The target is a four-helix bundle protein from bacteria.

Target sequence: MMDEKDNLIVAKSYQFALMIIELYKFLSDNKREYVLSKQLLRSGTSIGANVDEAQAAISKKDFVSKMSIASKEARESKYWLLLLKDSGYIDNNKSKVKVLLHEIDSIIKILTSIVKTGQNNGK

Starting nanobody, numbered sequentially from its first residue: EVQLVESGGGLVQAGGSLRLSCAASGSINEIPISRWYRQAPGKQRELVASITRNGAIRYVDSVKGRFTISRDNAENTLYLQMNSLKPEDTAVYYCWDLIKTTPYKVYWGQGTQVTVSS

The two are predicted to dock like this:
Amino acid sequence: MMDEKDNLIVAKSYQFALMIIELYKFLSDNKREYVLSKQLLRSGTSIGANVDEAQAAISKKDFVSKMSIASKEARESKYWLLLLKDSGYIDNNKSKVKVLLHEIDSIIKILTSIVKTGQNNGK
Amino acid sequence: EVQLVESGGGLVQAGGSLRLSCAASGSINEIPISRWYRQAPGKQRELVASITRNGAIRYVDSVKGRFTISRDNAENTLYLQMNSLKPEDTAVYYCWDLIKTTPYKVYWGQGTQVTVSS
């Protein structure tokens, strides 16, 4: 099933993945940070990958399972972003950092809603 | 304003072929992902095939080997070649593009009817 939330999460997760790739390049090239940035790269790009897998789901249960994995990856990504910010590797006062944190919060809310709706089945 | 316009649907006998087209017009920067969906009467819309700008392709199992998705990036036109059509392929077919605007946004076509008779 595709609705406005499903279309929105596809677009947002794709954009987020691109922003994470750019951040990874910055951290590795300019800050020589390879450990936390790799964790963020994996989790941040996995959100969209699982959203994409959900589009080919064979059942509603399979769809919810894939979106649940995307939701877990989104929460993990937020954790890595906060660690990079709080450890000083990324500058908290730059607009790029604020955009990333805003976007991951939005993604988490949308995925939580999609998963909750699918699990409750009308309840 | 971006518009997606489908064409190529119609009535065909089982075993026949159709080629669907979806032309994207308007202010288009980039289309990183394109898809075809279909919706049979009384059923939910389902993915049929997807293609990325870099040529990565995915099909659902029910159409593998029979359908071919392709894209002309210069003309911003998405295609679906449908061979060995079966009555269960009867549906309204929709094109779907993820388009780089500000920000990225999903666009749908209006749909084109495909009817496969025995």

Every interface and every binding effect described here is computed from modelled structures, not measured in an experiment.

## Design 1: Asn54Gly

Asn54 sits in CDR2 of the binder. In the starting design, the first template, it makes no lasting contact with the target. Glycine removes its polar side chain altogether.

The prediction is essentially unchanged, so the starting design remains the template.

Gly54 has no target contact either, which fits the flat result. One thing does shift elsewhere: the binder's Trp96, in CDR3, no longer hydrogen-bonds to the target's Asn7. That loss brings no visible penalty in the prediction.

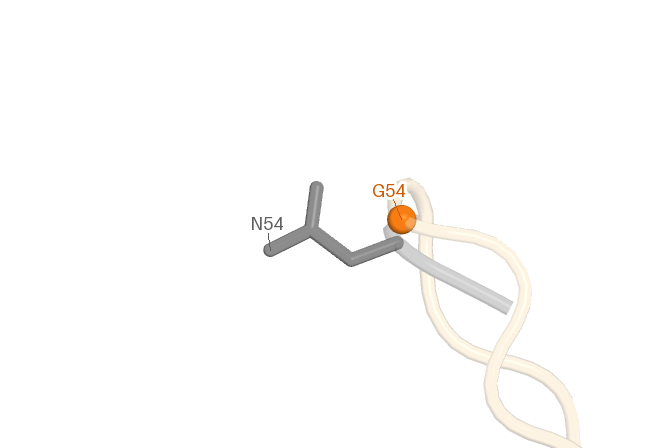
Close-up of Asn54Gly, with the old side chain in gray and the new one in orange; no target residue, which would be blue, is close enough to be drawn. Throughout, dashed lines are the polar contacts of just the one model drawn; a bond that most other predictions lack is treated as absent in the text.

## Design 2: Ile57Thr

Ile57 is also in CDR2, and it too has no lasting contact with the target. The substitution trades a greasy side chain for a smaller, polar one.

It is predicted to strengthen binding, and the design becomes the new template.

Thr57 does not touch the target. The changes appear at a distance: the binder's Trp108, a framework residue, now rests against the target's Met2 instead of Asn7, and Trp96 again lacks its hydrogen bond to Asn7. These contacts do not explain the gain. Threonine may simply suit a position that doesn't face the target better than isoleucine does, but that is a guess.

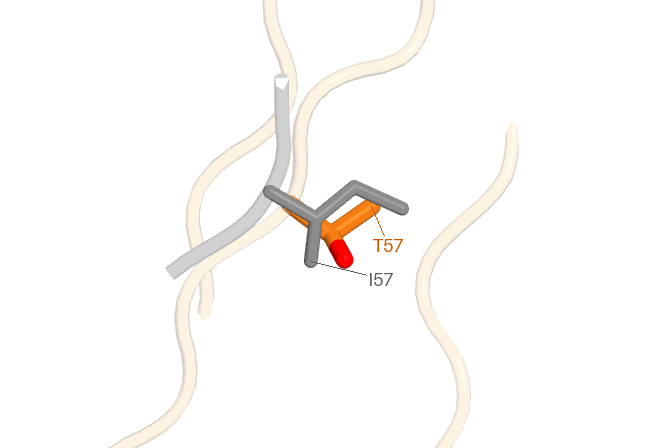
Close-up of Ile57Thr; no target residue is close enough to be drawn.

## Design 3: Arg58Ile

Arg58, at the end of CDR2, carries a positive charge. In the template it forms a salt bridge with the target's Asp52; in the starting design its partner is the neighboring Glu53. Isoleucine is uncharged and hydrophobic.

The design falls far behind in the prediction, and the template stays as it is.

The model does not settle on a reliable placement for this variant, so no new contacts can be read from it. The likely reason is charge: isoleucine cannot form a salt bridge with either acidic residue.

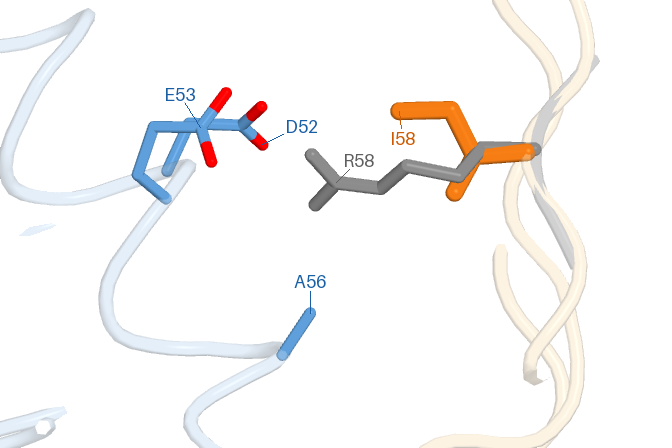
Close-up of Arg58Ile, with the variant laid onto the earlier design's pose, near the target's Asp52, Glu53 and Ala56.

## Design 4: Lys105Trp

Lys105 lies in CDR3, where it only grazes the target's Ala11. Tryptophan replaces a flexible, charged chain with a large, rigid aromatic one.

This substitution is predicted to diminish binding severely. The template is kept.

Again the modelled placement is too uncertain to assign contacts to Trp105. A plausible reading is that the bulky ring is hard to accommodate here, though loss of the positive charge could also matter.

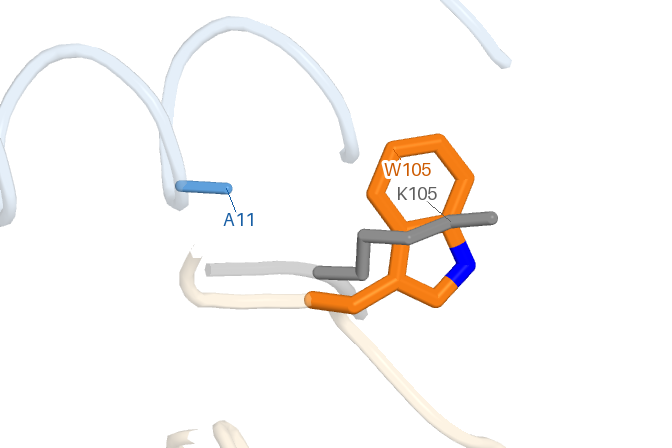
Close-up of Lys105Trp, near the target's Ala11.

## Design 5: Arg53Pro

Arg53 is a CDR2 residue with no lasting target contact in the template. Proline removes its charge and also restricts the backbone.

The design ranks lower than the template, which carries forward unchanged.

Pro53 makes no target contact of its own, while the binder's Trp108 regains its packing against the target's Asn7. The contacts therefore don't account for the predicted loss. Proline's stiffness may disturb the loop, but the model does not show this directly.

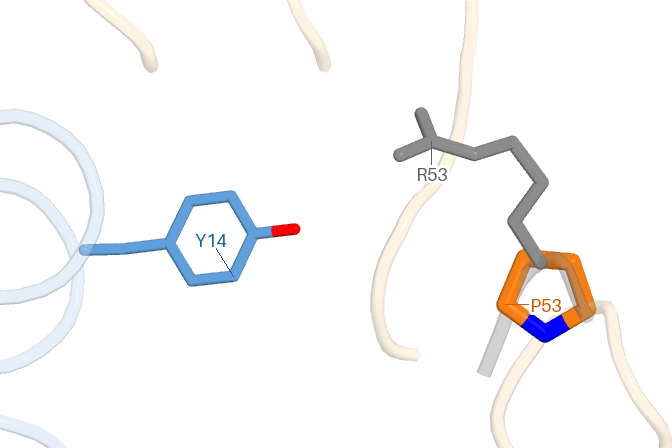
Close-up of Arg53Pro, near the target's Tyr14.

## Design 6: Tyr104Pro

Tyr104 is a CDR3 residue whose aromatic side chain lies against the target's Tyr14, Gln15 and Leu18. Proline is smaller and has no aromatic ring.

The result is a large predicted loss, and the template does not change.

No dependable contacts can be assigned to Pro104, because the model is unsure how this variant sits. The inferred problem is the missing ring, which gave the template a broad surface against a partly hydrophobic patch.

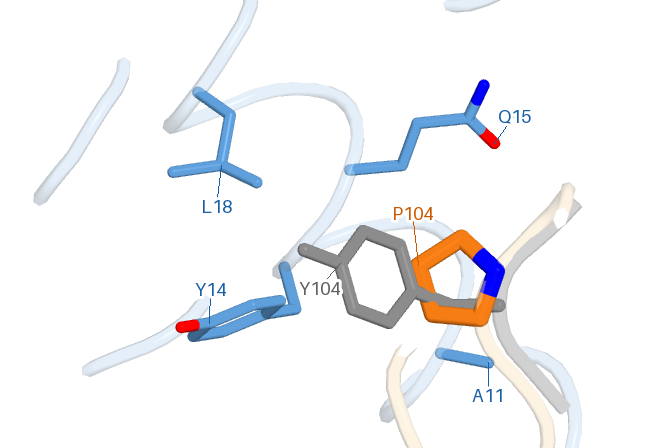
Close-up of Tyr104Pro, near the target's Ala11, Tyr14, Gln15 and Leu18.

## Design 7: Arg53Lys, Tyr104Lys and Val106Tyr

Three substitutions arrive together. Arg53 has no lasting target contact. Tyr104 covers the target's Tyr14, Gln15 and Leu18, and Val106, also in CDR3, rests against the target's Asn7.

Together they are predicted to weaken binding greatly, so the template holds.

The placement is unreliable at all three positions. Replacing Tyr104 with lysine again removes the aromatic ring, as proline did, and that may contribute. The combination cannot show how much each substitution matters.

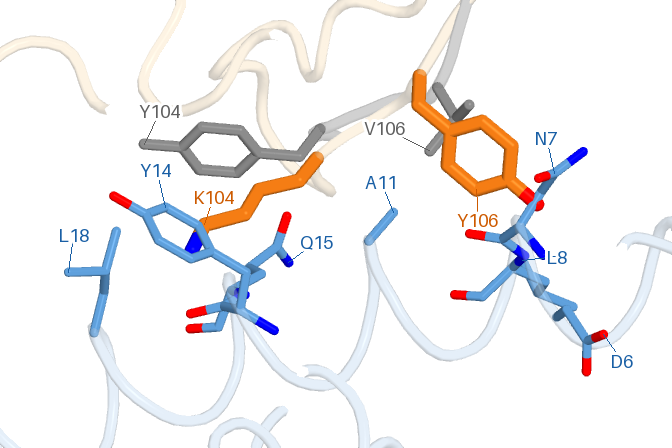
Close-up of Val106Tyr and Tyr104Lys, with the variant laid onto the earlier design's pose, near the target's Asp6, Asn7, Leu8, Ala11, Tyr14, Gln15 and Leu18.

## Design 8: Arg58Ser

This design returns to the binder's Arg58 and its salt bridge with the target's Asp52. Serine is small and polar but uncharged.

It comes out behind in the prediction, though less dramatically than the isoleucine variant. The template is retained.

There is no trustworthy placement from which to read Ser58's contacts. The loss fits the same inference as before: without a positive charge, the salt bridge cannot form.

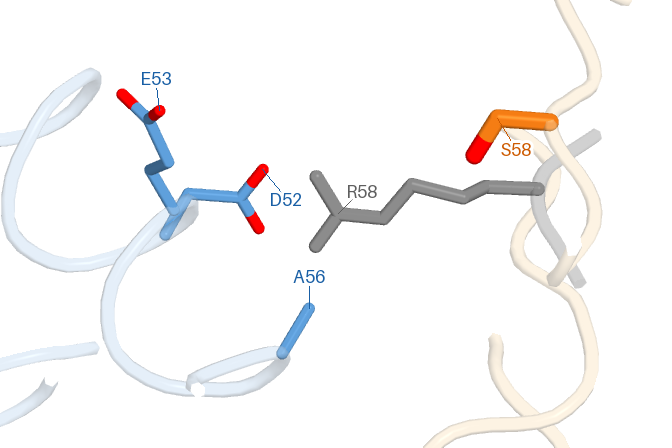
Close-up of Arg58Ser, near the target's Asp52, Glu53 and Ala56.

## Design 9: Arg35Lys and Lys105Arg

Both substitutions exchange one positively charged residue for another. Arg35, in CDR1, forms a salt bridge with the target's Asp52 and lies against Gln55. Lys105 lightly brushes the target's Ala11.

The pair is predicted to diminish binding, and the template remains in place.

Lys35 keeps the salt bridge with Asp52 but loses the contact with Gln55, while Arg105 still only brushes Ala11. The smaller reach of Lys35 could be part of the cost, but the two substitutions are not separated.

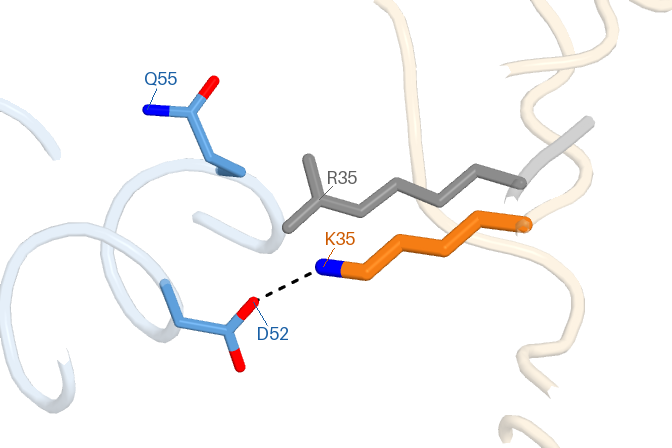
Close-up of Arg35Lys, near the target's Asp52 and Gln55.

## Design 10: Arg58Leu

Arg58 changes once more, this time to leucine. The template's arginine is still paired with the target's Asp52.

The predicted loss is large, and the template is not replaced.

As with isoleucine, the model gives no clear placement for the new side chain. Leucine is hydrophobic and uncharged, so it cannot replace the salt bridge, which is the simplest explanation.

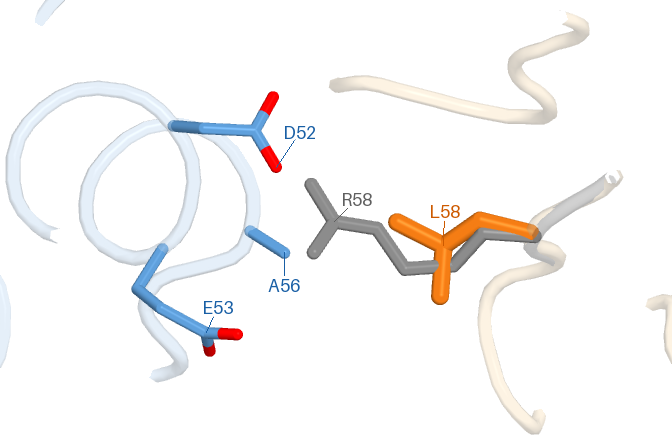
Close-up of Arg58Leu, with the variant laid onto the earlier design's pose, near the target's Asp52, Glu53 and Ala56.

## Design 11: Arg35Lys, Thr52Tyr and Asn54Gly

Arg35 again holds the target's Asp52 through a salt bridge and touches Gln55. The binder's Thr52 and Asn54, both in CDR2, have no lasting target contacts.

This combination is predicted to boost binding and becomes the new template.

Lys35 keeps its salt bridge but not its contact with Gln55. Tyr52 gains both a hydrogen bond to the target's Asp52 and packing against it, while Gly54 stays clear of the target. The new tyrosine contacts are a reasonable candidate for the gain, since its side chain is both aromatic and able to hydrogen-bond. Still, the three substitutions were not tested apart on this template.

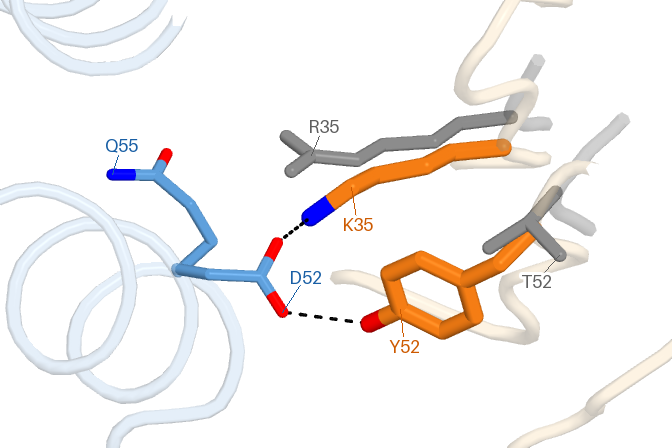
Close-up of Arg35Lys and Thr52Tyr, near the target's Asp52 and Gln55.

## Design 12: Ile33Trp, Trp96Leu and Val106Tyr

In the new template, Ile33 of CDR1 lies against the target's Tyr14. In CDR3, Trp96 covers Val10, and Val106 touches Asn7 and Val10. All three binder residues change here.

The design ranks far lower, leaving the template untouched.

The binder now adopts a different pose. Trp33 lies against the target's Asp6, Asn7 and Gln55, with a hydrogen bond from its backbone to Asn7 and another bond to Gln55. Tyr106 packs against Glu4 and Asn7, and its side chain hydrogen-bonds to the backbone of Glu4. Leu96 has no lasting contact. New contacts evidently don't guarantee a better prediction, and the shifted pose prevents blaming any one substitution.

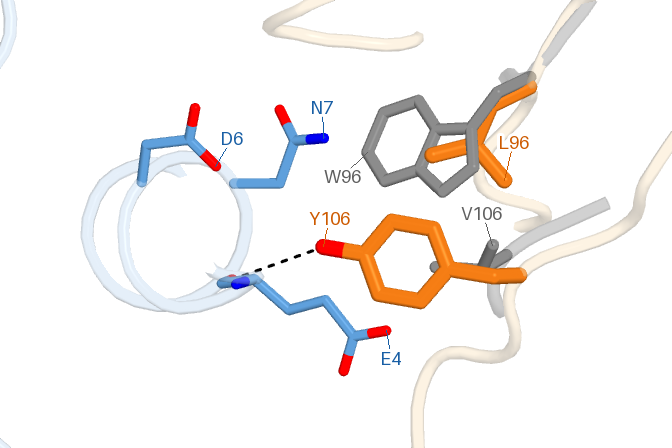
Close-up of Val106Tyr and Trp96Leu, with the old binder laid onto the new pose, near the target's Glu4, Asp6 and Asn7.

## Design 13: Glu30Ser, Tyr52Phe and Arg53Ser

Glu30, in CDR1, does not touch the target. Tyr52 hydrogen-bonds to the target's Asp52 and packs against it, and Arg53 makes only slight contact with the target's Tyr14.

The trio yields a predicted loss, so the template persists.

None of the three new residues has a lasting target contact. Phenylalanine keeps the ring but lacks tyrosine's hydroxyl group, so its side chain cannot make the hydrogen bond to Asp52. That may explain part of the loss, but the other two substitutions leave the matter open.

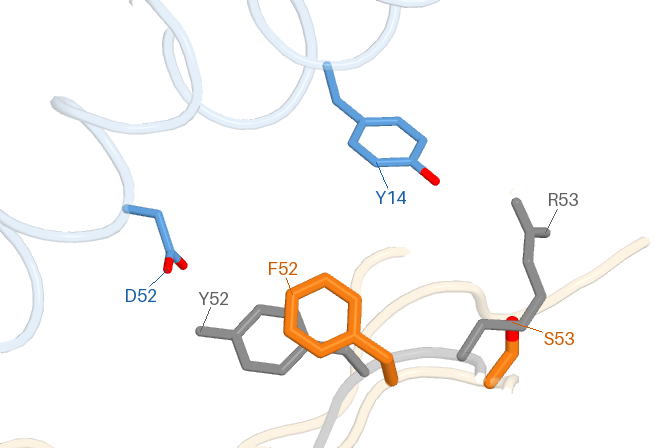
Close-up of Tyr52Phe and Arg53Ser, near the target's Tyr14 and Asp52.

## Design 14: Arg53Ser and Pro103Thr

Arg53 still makes its slight contact with the target's Tyr14. Pro103, in CDR3, has no lasting contact.

This pair comes out ahead in the prediction and supplies the next template.

Neither Ser53 nor Thr103 touches the target in a lasting way, so the contacts leave the gain unexplained. Nor can it be assigned to one substitution. Ser53 also appears in the previous design, which ranked lower, so its effect may depend on its companions.

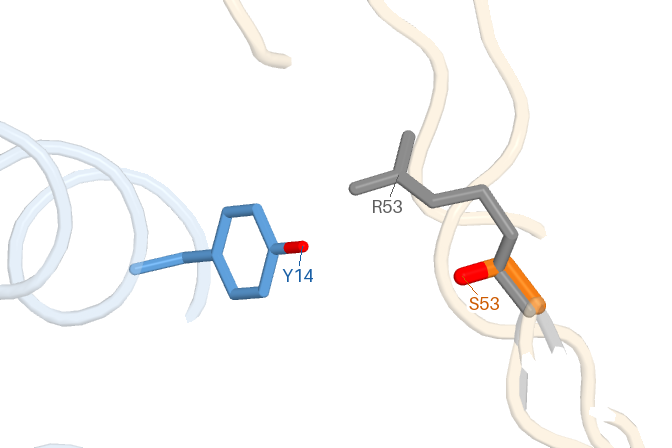
Close-up of Arg53Ser, near the target's Tyr14.

## Design 15: Pro32Gly, Tyr52Ser and Tyr104Val

Pro32, in CDR1, lies against the target's Tyr14. Tyr52 bonds to and packs against Asp52, and Tyr104 covers Tyr14, Gln15 and Leu18. All three binder side chains become smaller.

Binding is predicted to weaken sharply, and the template survives.

The model offers no reliable contacts for the replacements. Losing two aromatic rings and a proline side chain probably strips away useful contact surface, although the individual contributions are unknown.

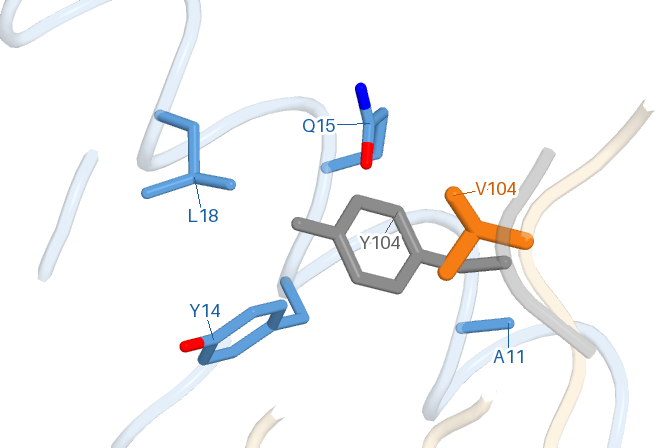
Close-up of Tyr104Val, near the target's Ala11, Tyr14, Gln15 and Leu18.

## Design 16: Lys35Asn, Leu98Trp and Lys105Ile

Lys35 forms a salt bridge with the target's Asp52. Leu98, in CDR3, nestles against Ala11 and Tyr14, and Lys105 grazes Ala11.

The combination ranks far below the template, which again stands.

No new contacts can be stated with confidence. Asparagine is uncharged and cannot keep the salt bridge, a likely contributor, but the changes at 98 and 105 could matter as much.

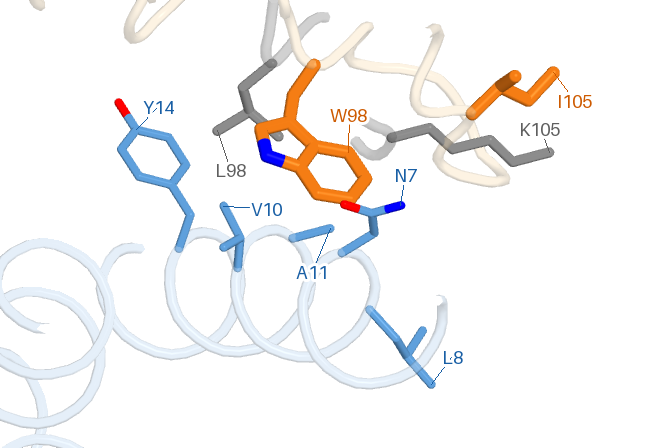
Close-up of Leu98Trp and Lys105Ile, with the variant laid onto the earlier design's pose, near the target's Asn7, Leu8, Val10, Ala11 and Tyr14.

## The best design

The overall best is the Arg53Ser and Pro103Thr design, which also carries Arg35Lys, Thr52Tyr, Asn54Gly and Ile57Thr. It is predicted to bind far better than the starting nanobody, with moderate confidence in its modelled interface.

Final sequence: EVQLVESGGGLVQAGGSLRLSCAASGSINEIPISKWYRQAPGKQRELVASIYSGGATRYVDSVKGRFTISRDNAENTLYLQMNSLKPEDTAVYYCWDLIKTTTYKVYWGQGTQVTVSS

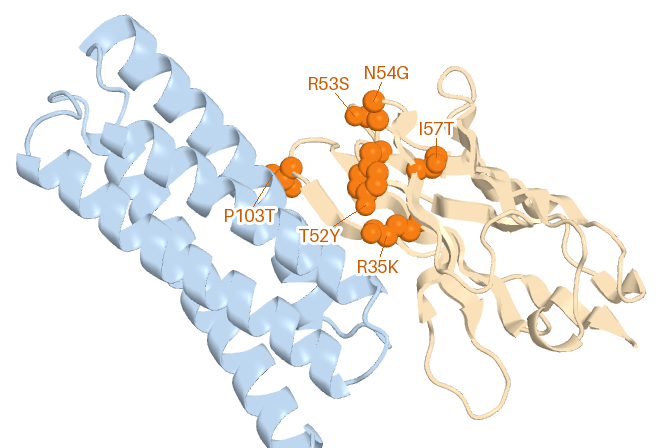
The whole final complex, with the target in pale blue, the binder in pale orange, and the side chains that differ from the start as orange spheres.

## What this target wants from a binder

The clearest preference is for positive charge facing the target's acidic Asp52 and Glu53. Arg58 is the best-supported case: isoleucine, leucine and serine each rank lower when tested alone. Position 35 also appears to favor a positive charge. Lysine keeps the salt bridge there, but it occurs in both a losing and a winning combination, so its advantage over arginine is unproven.

At position 52, tyrosine can reach the target's Asp52. The predictions lean toward it over phenylalanine or serine, though every comparison includes other substitutions.

The second preference is for a snug, mostly hydrophobic surface against the target's Val10, Ala11, Tyr14 and Leu18. Tyr104 is central: proline alone is heavily penalized, and lysine and valine appear only in designs that fall far behind. Pro32, Ile33, Trp96, Leu98 and Val106 contribute to the same surface. Keeping them is the cautious choice, but their replacements were tested only in groups.

Keep Lys105 as well, since tryptophan is strongly disfavored there. Away from direct contact, Thr57 is favored on its own, Gly54 is neutral on its own, and Pro53 is best avoided. The predictions favor keeping the charged and aromatic anchors, and making changes around them modestly.